Q: The target is a PadR family transcriptional regulator from Oscillospiraceae: MAIDTFKKGSIEMLTLLIMRETDIYGYQLVHLLKERSKGIITVQEGSLYPLLYRMVDAGYISGRDETVETKFGRRRTRVVYYMEPKGILRLEQLEKEYYEVQEGIENVFRYSQEHRSESSGWTGG

The starting nanobody, numbered sequentially along its chain, is: EVQLVESGGGLVQPGGSLRLSCAASGFSIEYLNMSWVRQAPGKGLEWVSYIIGIDGDTNYADSVKGRFTISRDNSKNTLYLQMNSLRAEDTASYYCARKASARNRFGVWGQGTLVTVSS

A: All structures and binding outcomes here are computed predictions, not laboratory measurements.

Q: What does Y50K/G53F/T58I do in CDR2?

A: Predicted binding is reduced. In the reference, the best design so far, Y50 hydrogen-bonds to target E66 and rests against V68, G53 grazes target Q28, and T58 pairs backbones with target E69. The variant cannot be placed reliably, and no single edit can be blamed.

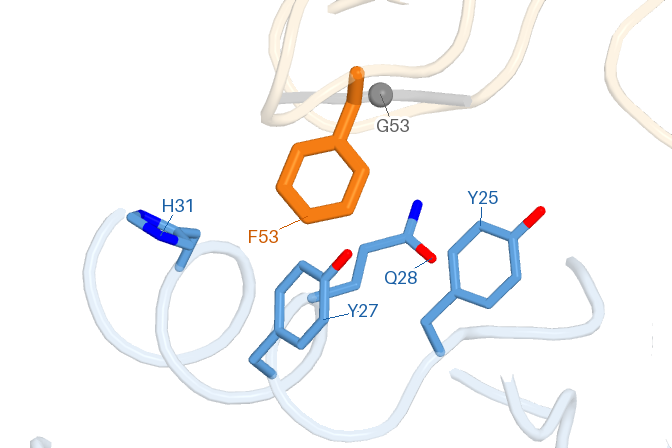
G53F near target Y25, Y27, Q28 and H31, with the old side chain gray, the new one orange and target residues blue. Here and below, any dashes link polar atoms that lie close in one sampled model; the text counts only contacts that most of the models share.

Q: How about D57R/A100Y?

A: This is a far poorer predicted binder, with no dependable pose. D57 in CDR2 forms salt bridges with target R76 and R78, so an arginine there would plausibly be repelled. A100 in CDR3 only brushes target D23, and the tyrosine's share is unknown.

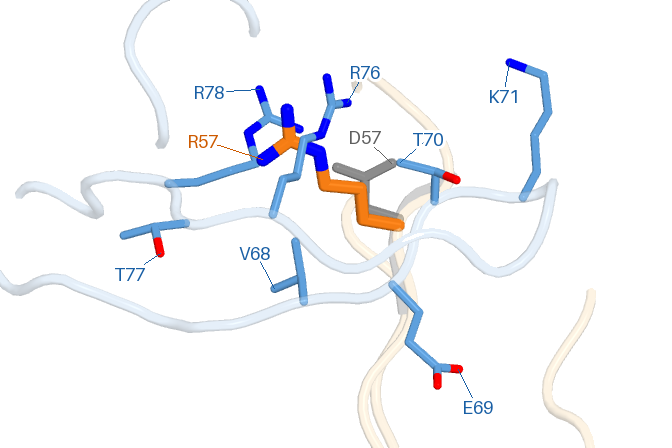
D57R near target V68, R76 and R78.

Q: And S101Y in CDR3?

A: Predicted binding is essentially unchanged. The serine lies against target T22, while the tyrosine reaches target D23, R64, V80 and Y82 and hydrogen-bonds to E66. The wider contact brings no clear gain, so the reference stays.

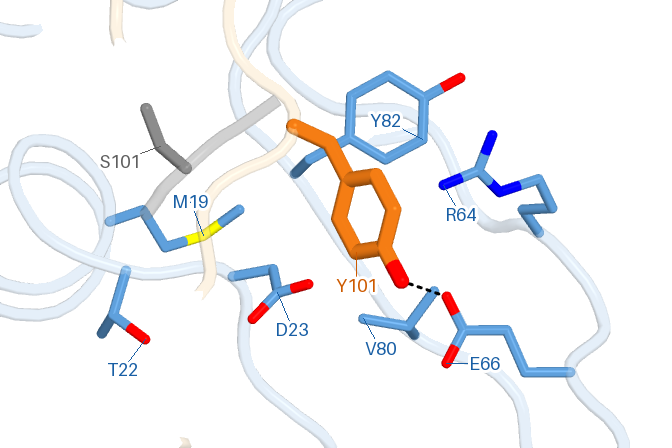
S101Y among target T22, D23, R64, E66, V80 and Y82.

Q: What happens with D57N?

A: Predicted affinity is lower, and the pose becomes uncertain. Asparagine keeps roughly aspartate's shape without its charge, which suggests that the salt bridges to target R76 and R78 matter.

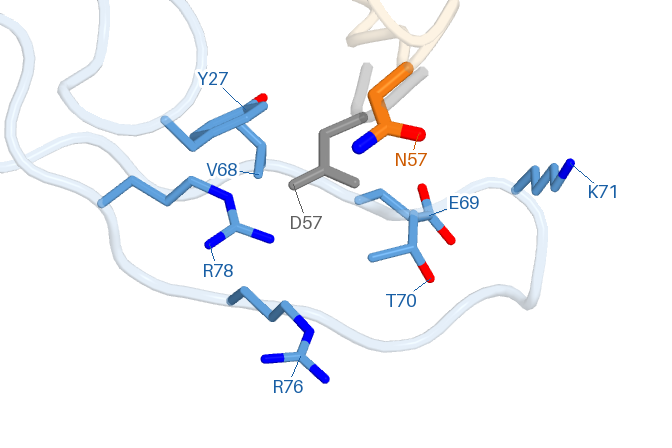
D57N near target V68, R76 and R78.

Q: What about I52L in CDR2?

A: It is predicted to bind much more tightly and becomes the reference. Both side chains sit against target Y25, but binder D55 now adds a backbone hydrogen bond to that residue. Leucine branches farther from the backbone, which may let the loop settle better.

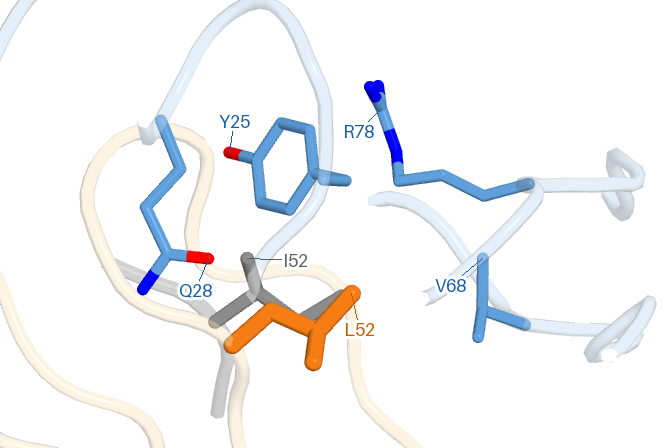
I52L beside target Y25, Q28, V68 and R78.

Q: How does L32Y in CDR1 fare?

A: The edit is predicted to be harmful and is dropped. The tyrosine keeps leucine's contact with target T22, touches the target's own L32 and hydrogen-bonds to target E21 and R36. These added contacts do not explain the loss.

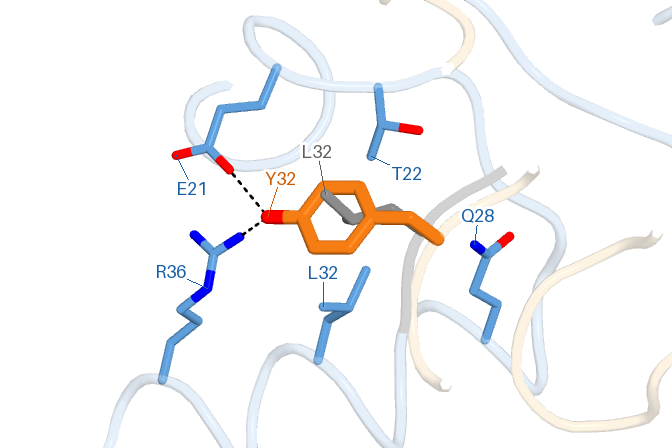
L32Y near target E21, T22, L32 and R36.

Q: And L32I/L52K?

A: Predicted binding is sharply reduced, and no reliable pose emerges. The reference leucines meet target T22 and Y25, respectively. Putting a charge into the nonpolar contact with Y25 may be costly, though neither edit is isolated.

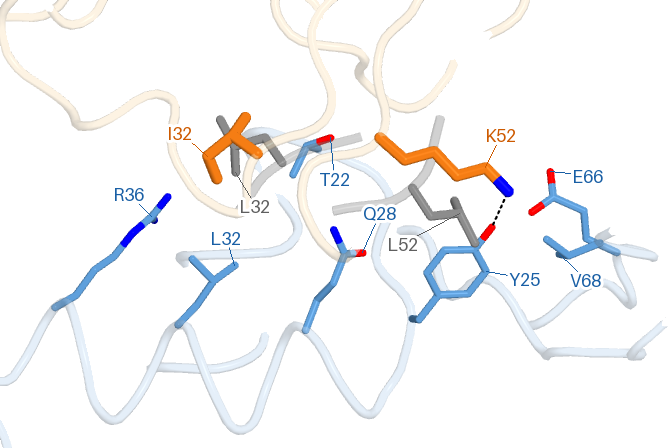
L32I and L52K near target T22, Y25 and V68.

Q: What does L32Y/A102G give?

A: A better predicted binder, and both edits carry forward. Y32 hydrogen-bonds to target R36, where leucine met T22. In CDR3, A102 had no stable contact, and G102 only skims target D23 and Y82. Nearby, binder A100 gains a backbone pairing with target D23, and S101 bonds to target M19's backbone and touches T22, although R103 loses a salt bridge to target E84. Since L32Y alone is unfavorable, glycine's flexibility probably helps CDR3 fit, at least alongside Y32.

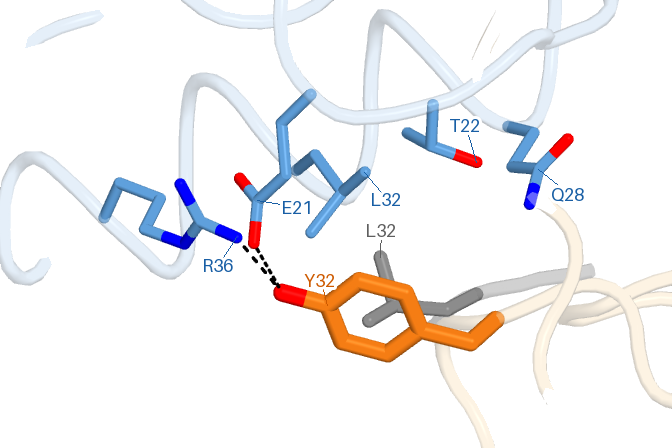
L32Y near target E21, T22 and R36.

Q: How does Y50N/D57N compare?

A: It is predicted to bind far more weakly, with no trustworthy placement. The edits remove both the ring that meets target E66 and V68 and the charge facing target R76 and R78. Both losses may contribute.

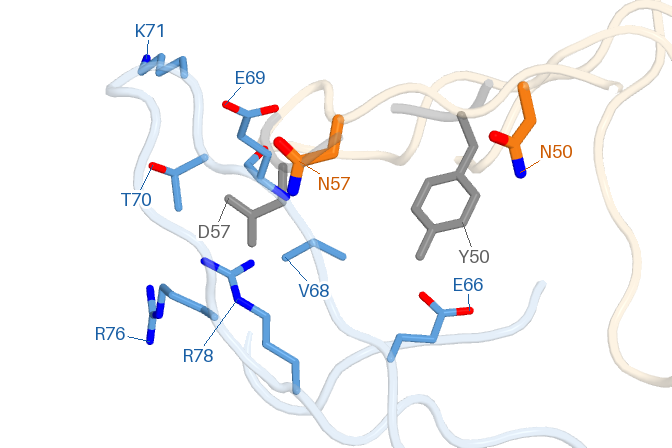
Y50N and D57N near target E66, V68, R76 and R78.

Q: What about K99R/N104D/F106Y in CDR3?

A: Predicted binding is improved, making this the reference. K99 had a salt bridge to target D23 and a backbone hydrogen bond to T22. R99 loses the latter but bridges both D23 and E66, as its broad charged tip allows. Binder R103 also gains contact and a hydrogen bond with target Y82. Positions 104 and 106 have no lasting contact before or after, so arginine is the likeliest contributor, though the edits are not separated.

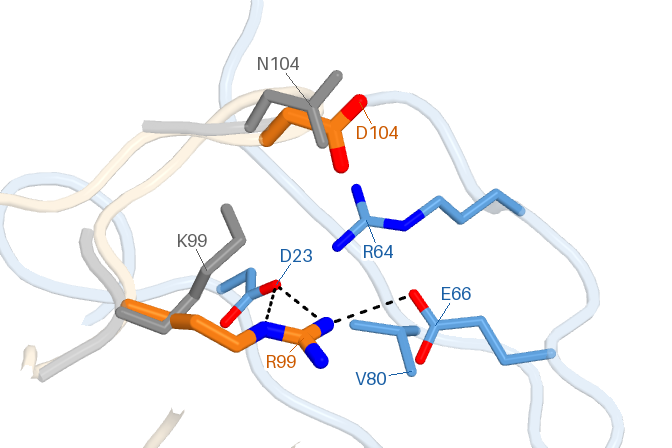
K99R and N104D, shown with target D23, R64, E66 and V80.

Q: And Y32S/G53D/S101Y?

A: Predicted affinity is much lower, and the pose is unresolved. In the reference, Y32 hydrogen-bonds to target E21 and R36, G53's backbone to target Y25, and S101 to the backbones of target M19 and M83. Any of these could be disturbed. S101Y was harmless earlier, but the serine now has different partners.

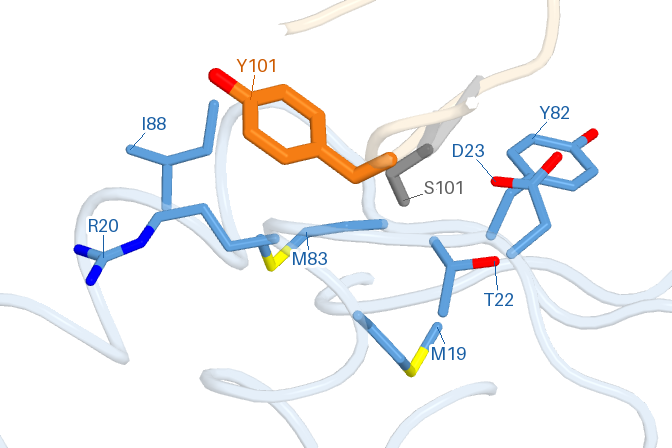
S101Y near target M19, T22, Y82 and M83.

Q: What does D57R do alone?

A: It is predicted to be very harmful, leaving no credible pose. A positive charge replaces the acid paired with target R76 and R78. Neutralizing this position costs something and reversing it costs more, consistent with an electrostatic explanation.

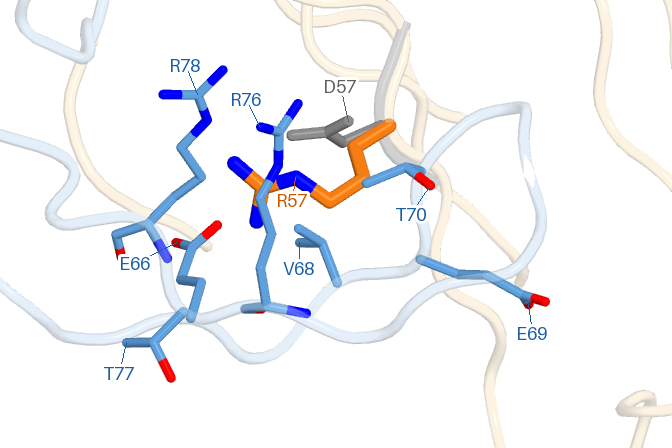
D57R near target V68, R76 and R78.

Q: How about I54L/R99Y/A100N?

A: Predicted binding is greatly reduced. In CDR2, L54 keeps isoleucine's contacts with target Y27, Q28 and H31, and N100, like alanine, bonds to target D23's backbone. Y99, however, gives up both salt bridges and only grazes target T22, D23 and E66. Binder S101 gains hydrogen bonds to D23 while N33 loses one. The missing charge is a plausible cause, though it is not isolated.

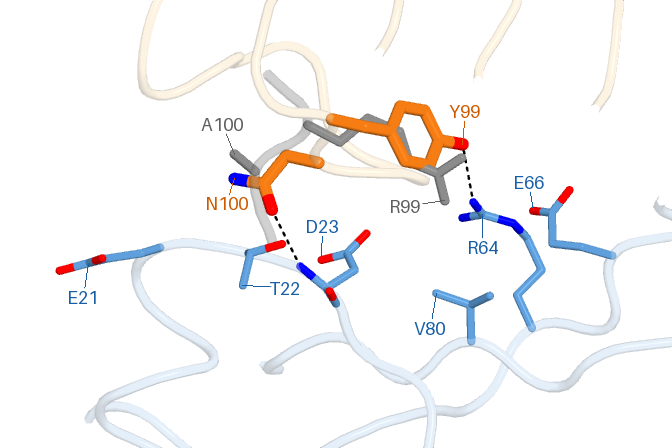
R99Y and A100N near target T22, D23, R64 and E66.

Q: And R103E in CDR3?

A: The edit is predicted to be harmless but no help, so it is not kept. Arginine touches and hydrogen-bonds to target Y82, whereas glutamate finds no stable partner. That contact appears dispensable.

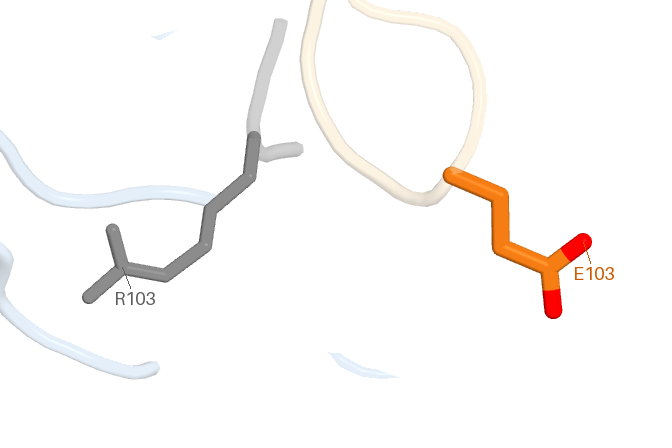
R103E, with no target residue close enough to be drawn.

Q: What comes of G53D/R99K/S101Y?

A: A much poorer predicted binder, whose position is uncertain. The edits affect G53's backbone bond to target Y25, R99's bridges to target D23 and E66, and S101's bonds to target M19 and M83. Earlier references worked with lysine, so crowding at 53 or 101 may matter more.

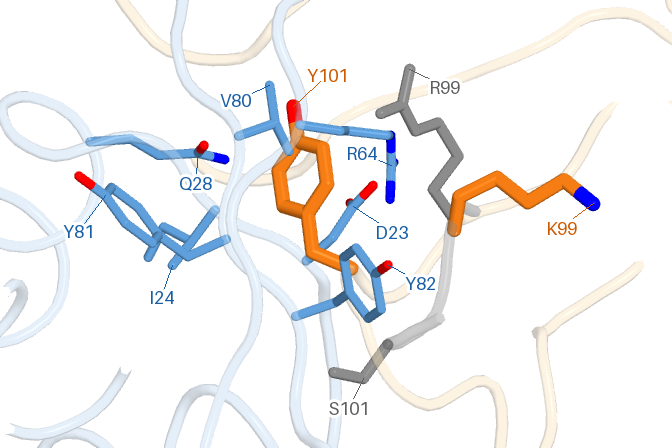
R99K and S101Y near target D23, R64, V80 and Y82.

Q: And G53S/D57E/R99K?

A: This variant is predicted to bind much more weakly and cannot be placed with confidence. Glutamate keeps the charge facing target R76 and R78 but is longer, serine adds bulk near target Y25, and lysine may not span target D23 and E66. Their effects cannot be separated.

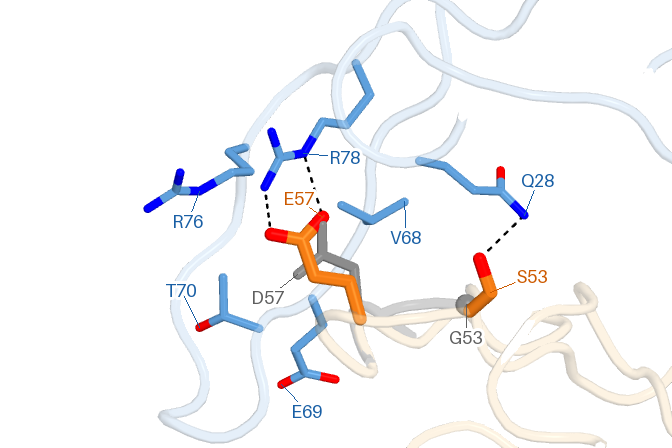
G53S and D57E near target Q28, V68, R76 and R78.

Q: What does Y50I do?

A: Predicted affinity is lower. Isoleucine loses tyrosine's hydrogen bond to target E66 and its contact with V68. Binder L52 picks up V68 and D57 reaches target E69 and T70, while R103 leaves target Y82. Tyrosine's reach and hydroxyl both seem useful.

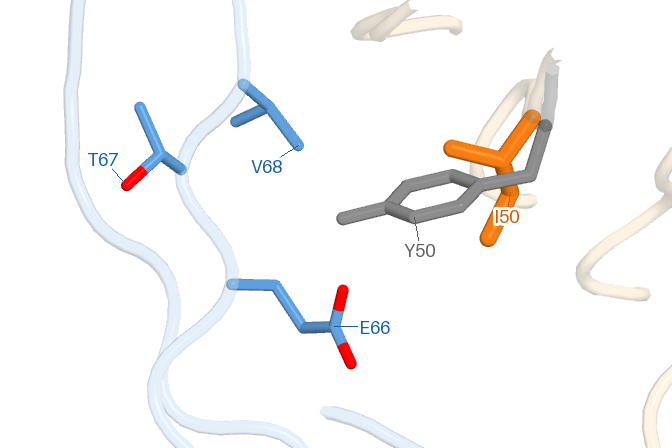
Y50I beside target E66, T67 and V68.

Q: How about S28D/A100R?

A: Predicted binding is about the same, and the reference stands. In CDR1, S28 has no regular contact, while D28 sits near the like-charged target E35. R100 keeps alanine's backbone pairing with target D23, a bond that needs no particular side chain.

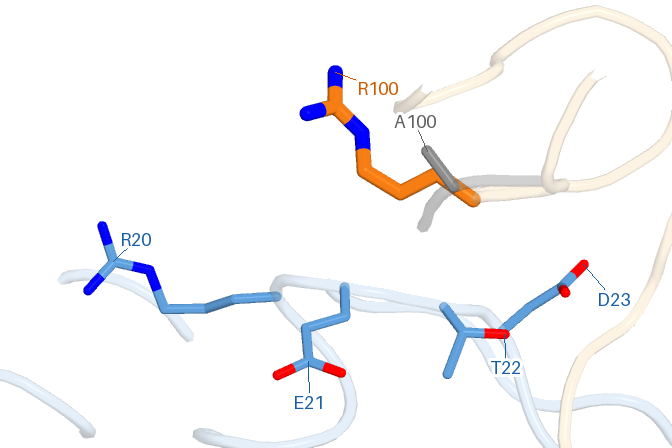
A100R near target R20, E21, T22 and D23.

Q: Which design is best overall?

A: The one carrying L32Y/I52L/K99R/A102G/N104D/F106Y, a far better predicted binder than the start, with a confidently modelled interface: EVQLVESGGGLVQPGGSLRLSCAASGFSIEYYNMSWVRQAPGKGLEWVSYILGIDGDTNYADSVKGRFTISRDNSKNTLYLQMNSLRAEDTASYYCARRASGRDRYGVWGQGTLVTVSS

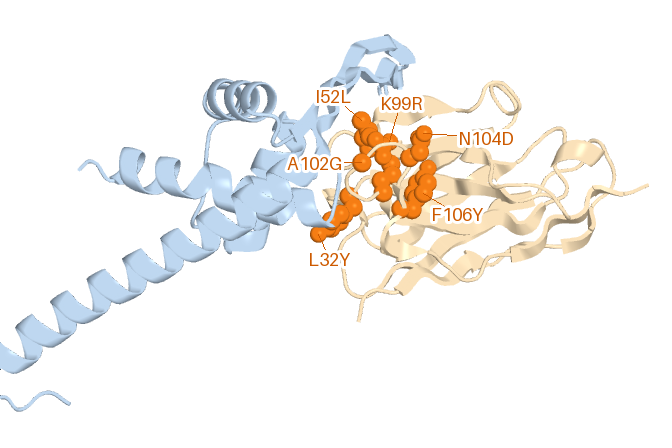
The final complex, with the target pale blue, the binder pale orange and the changed side chains as orange spheres.

Q: What does this target want from a binder?

A: The clearest predicted preferences lie in CDR2: aspartate at 57 facing target R76 and R78, leucine at 52 against target Y25, and tyrosine at 50 reaching target E66 and V68. Binder D55 pairs with the same arginines, and I54 covers target Y27, Q28 and H31.

With less certainty, the predictions favor arginine at 99 between target D23 and E66, glycine at 102, and S101 bonding to the target's backbone. In CDR1, Y31 and N33 engage target Q28, while Y32 reaches target E21 and R36 but is favored only together with G102. Positions 28, 100 and 103 appear tolerant.

The predictions argue against neutralizing or reversing the charge at 57 and against shrinking Y50. Every variant replacing G53 also fares worse, though always alongside other edits. Extra contacts alone do not ensure better predicted binding, and matched charges and well-seated loops seem to count for more.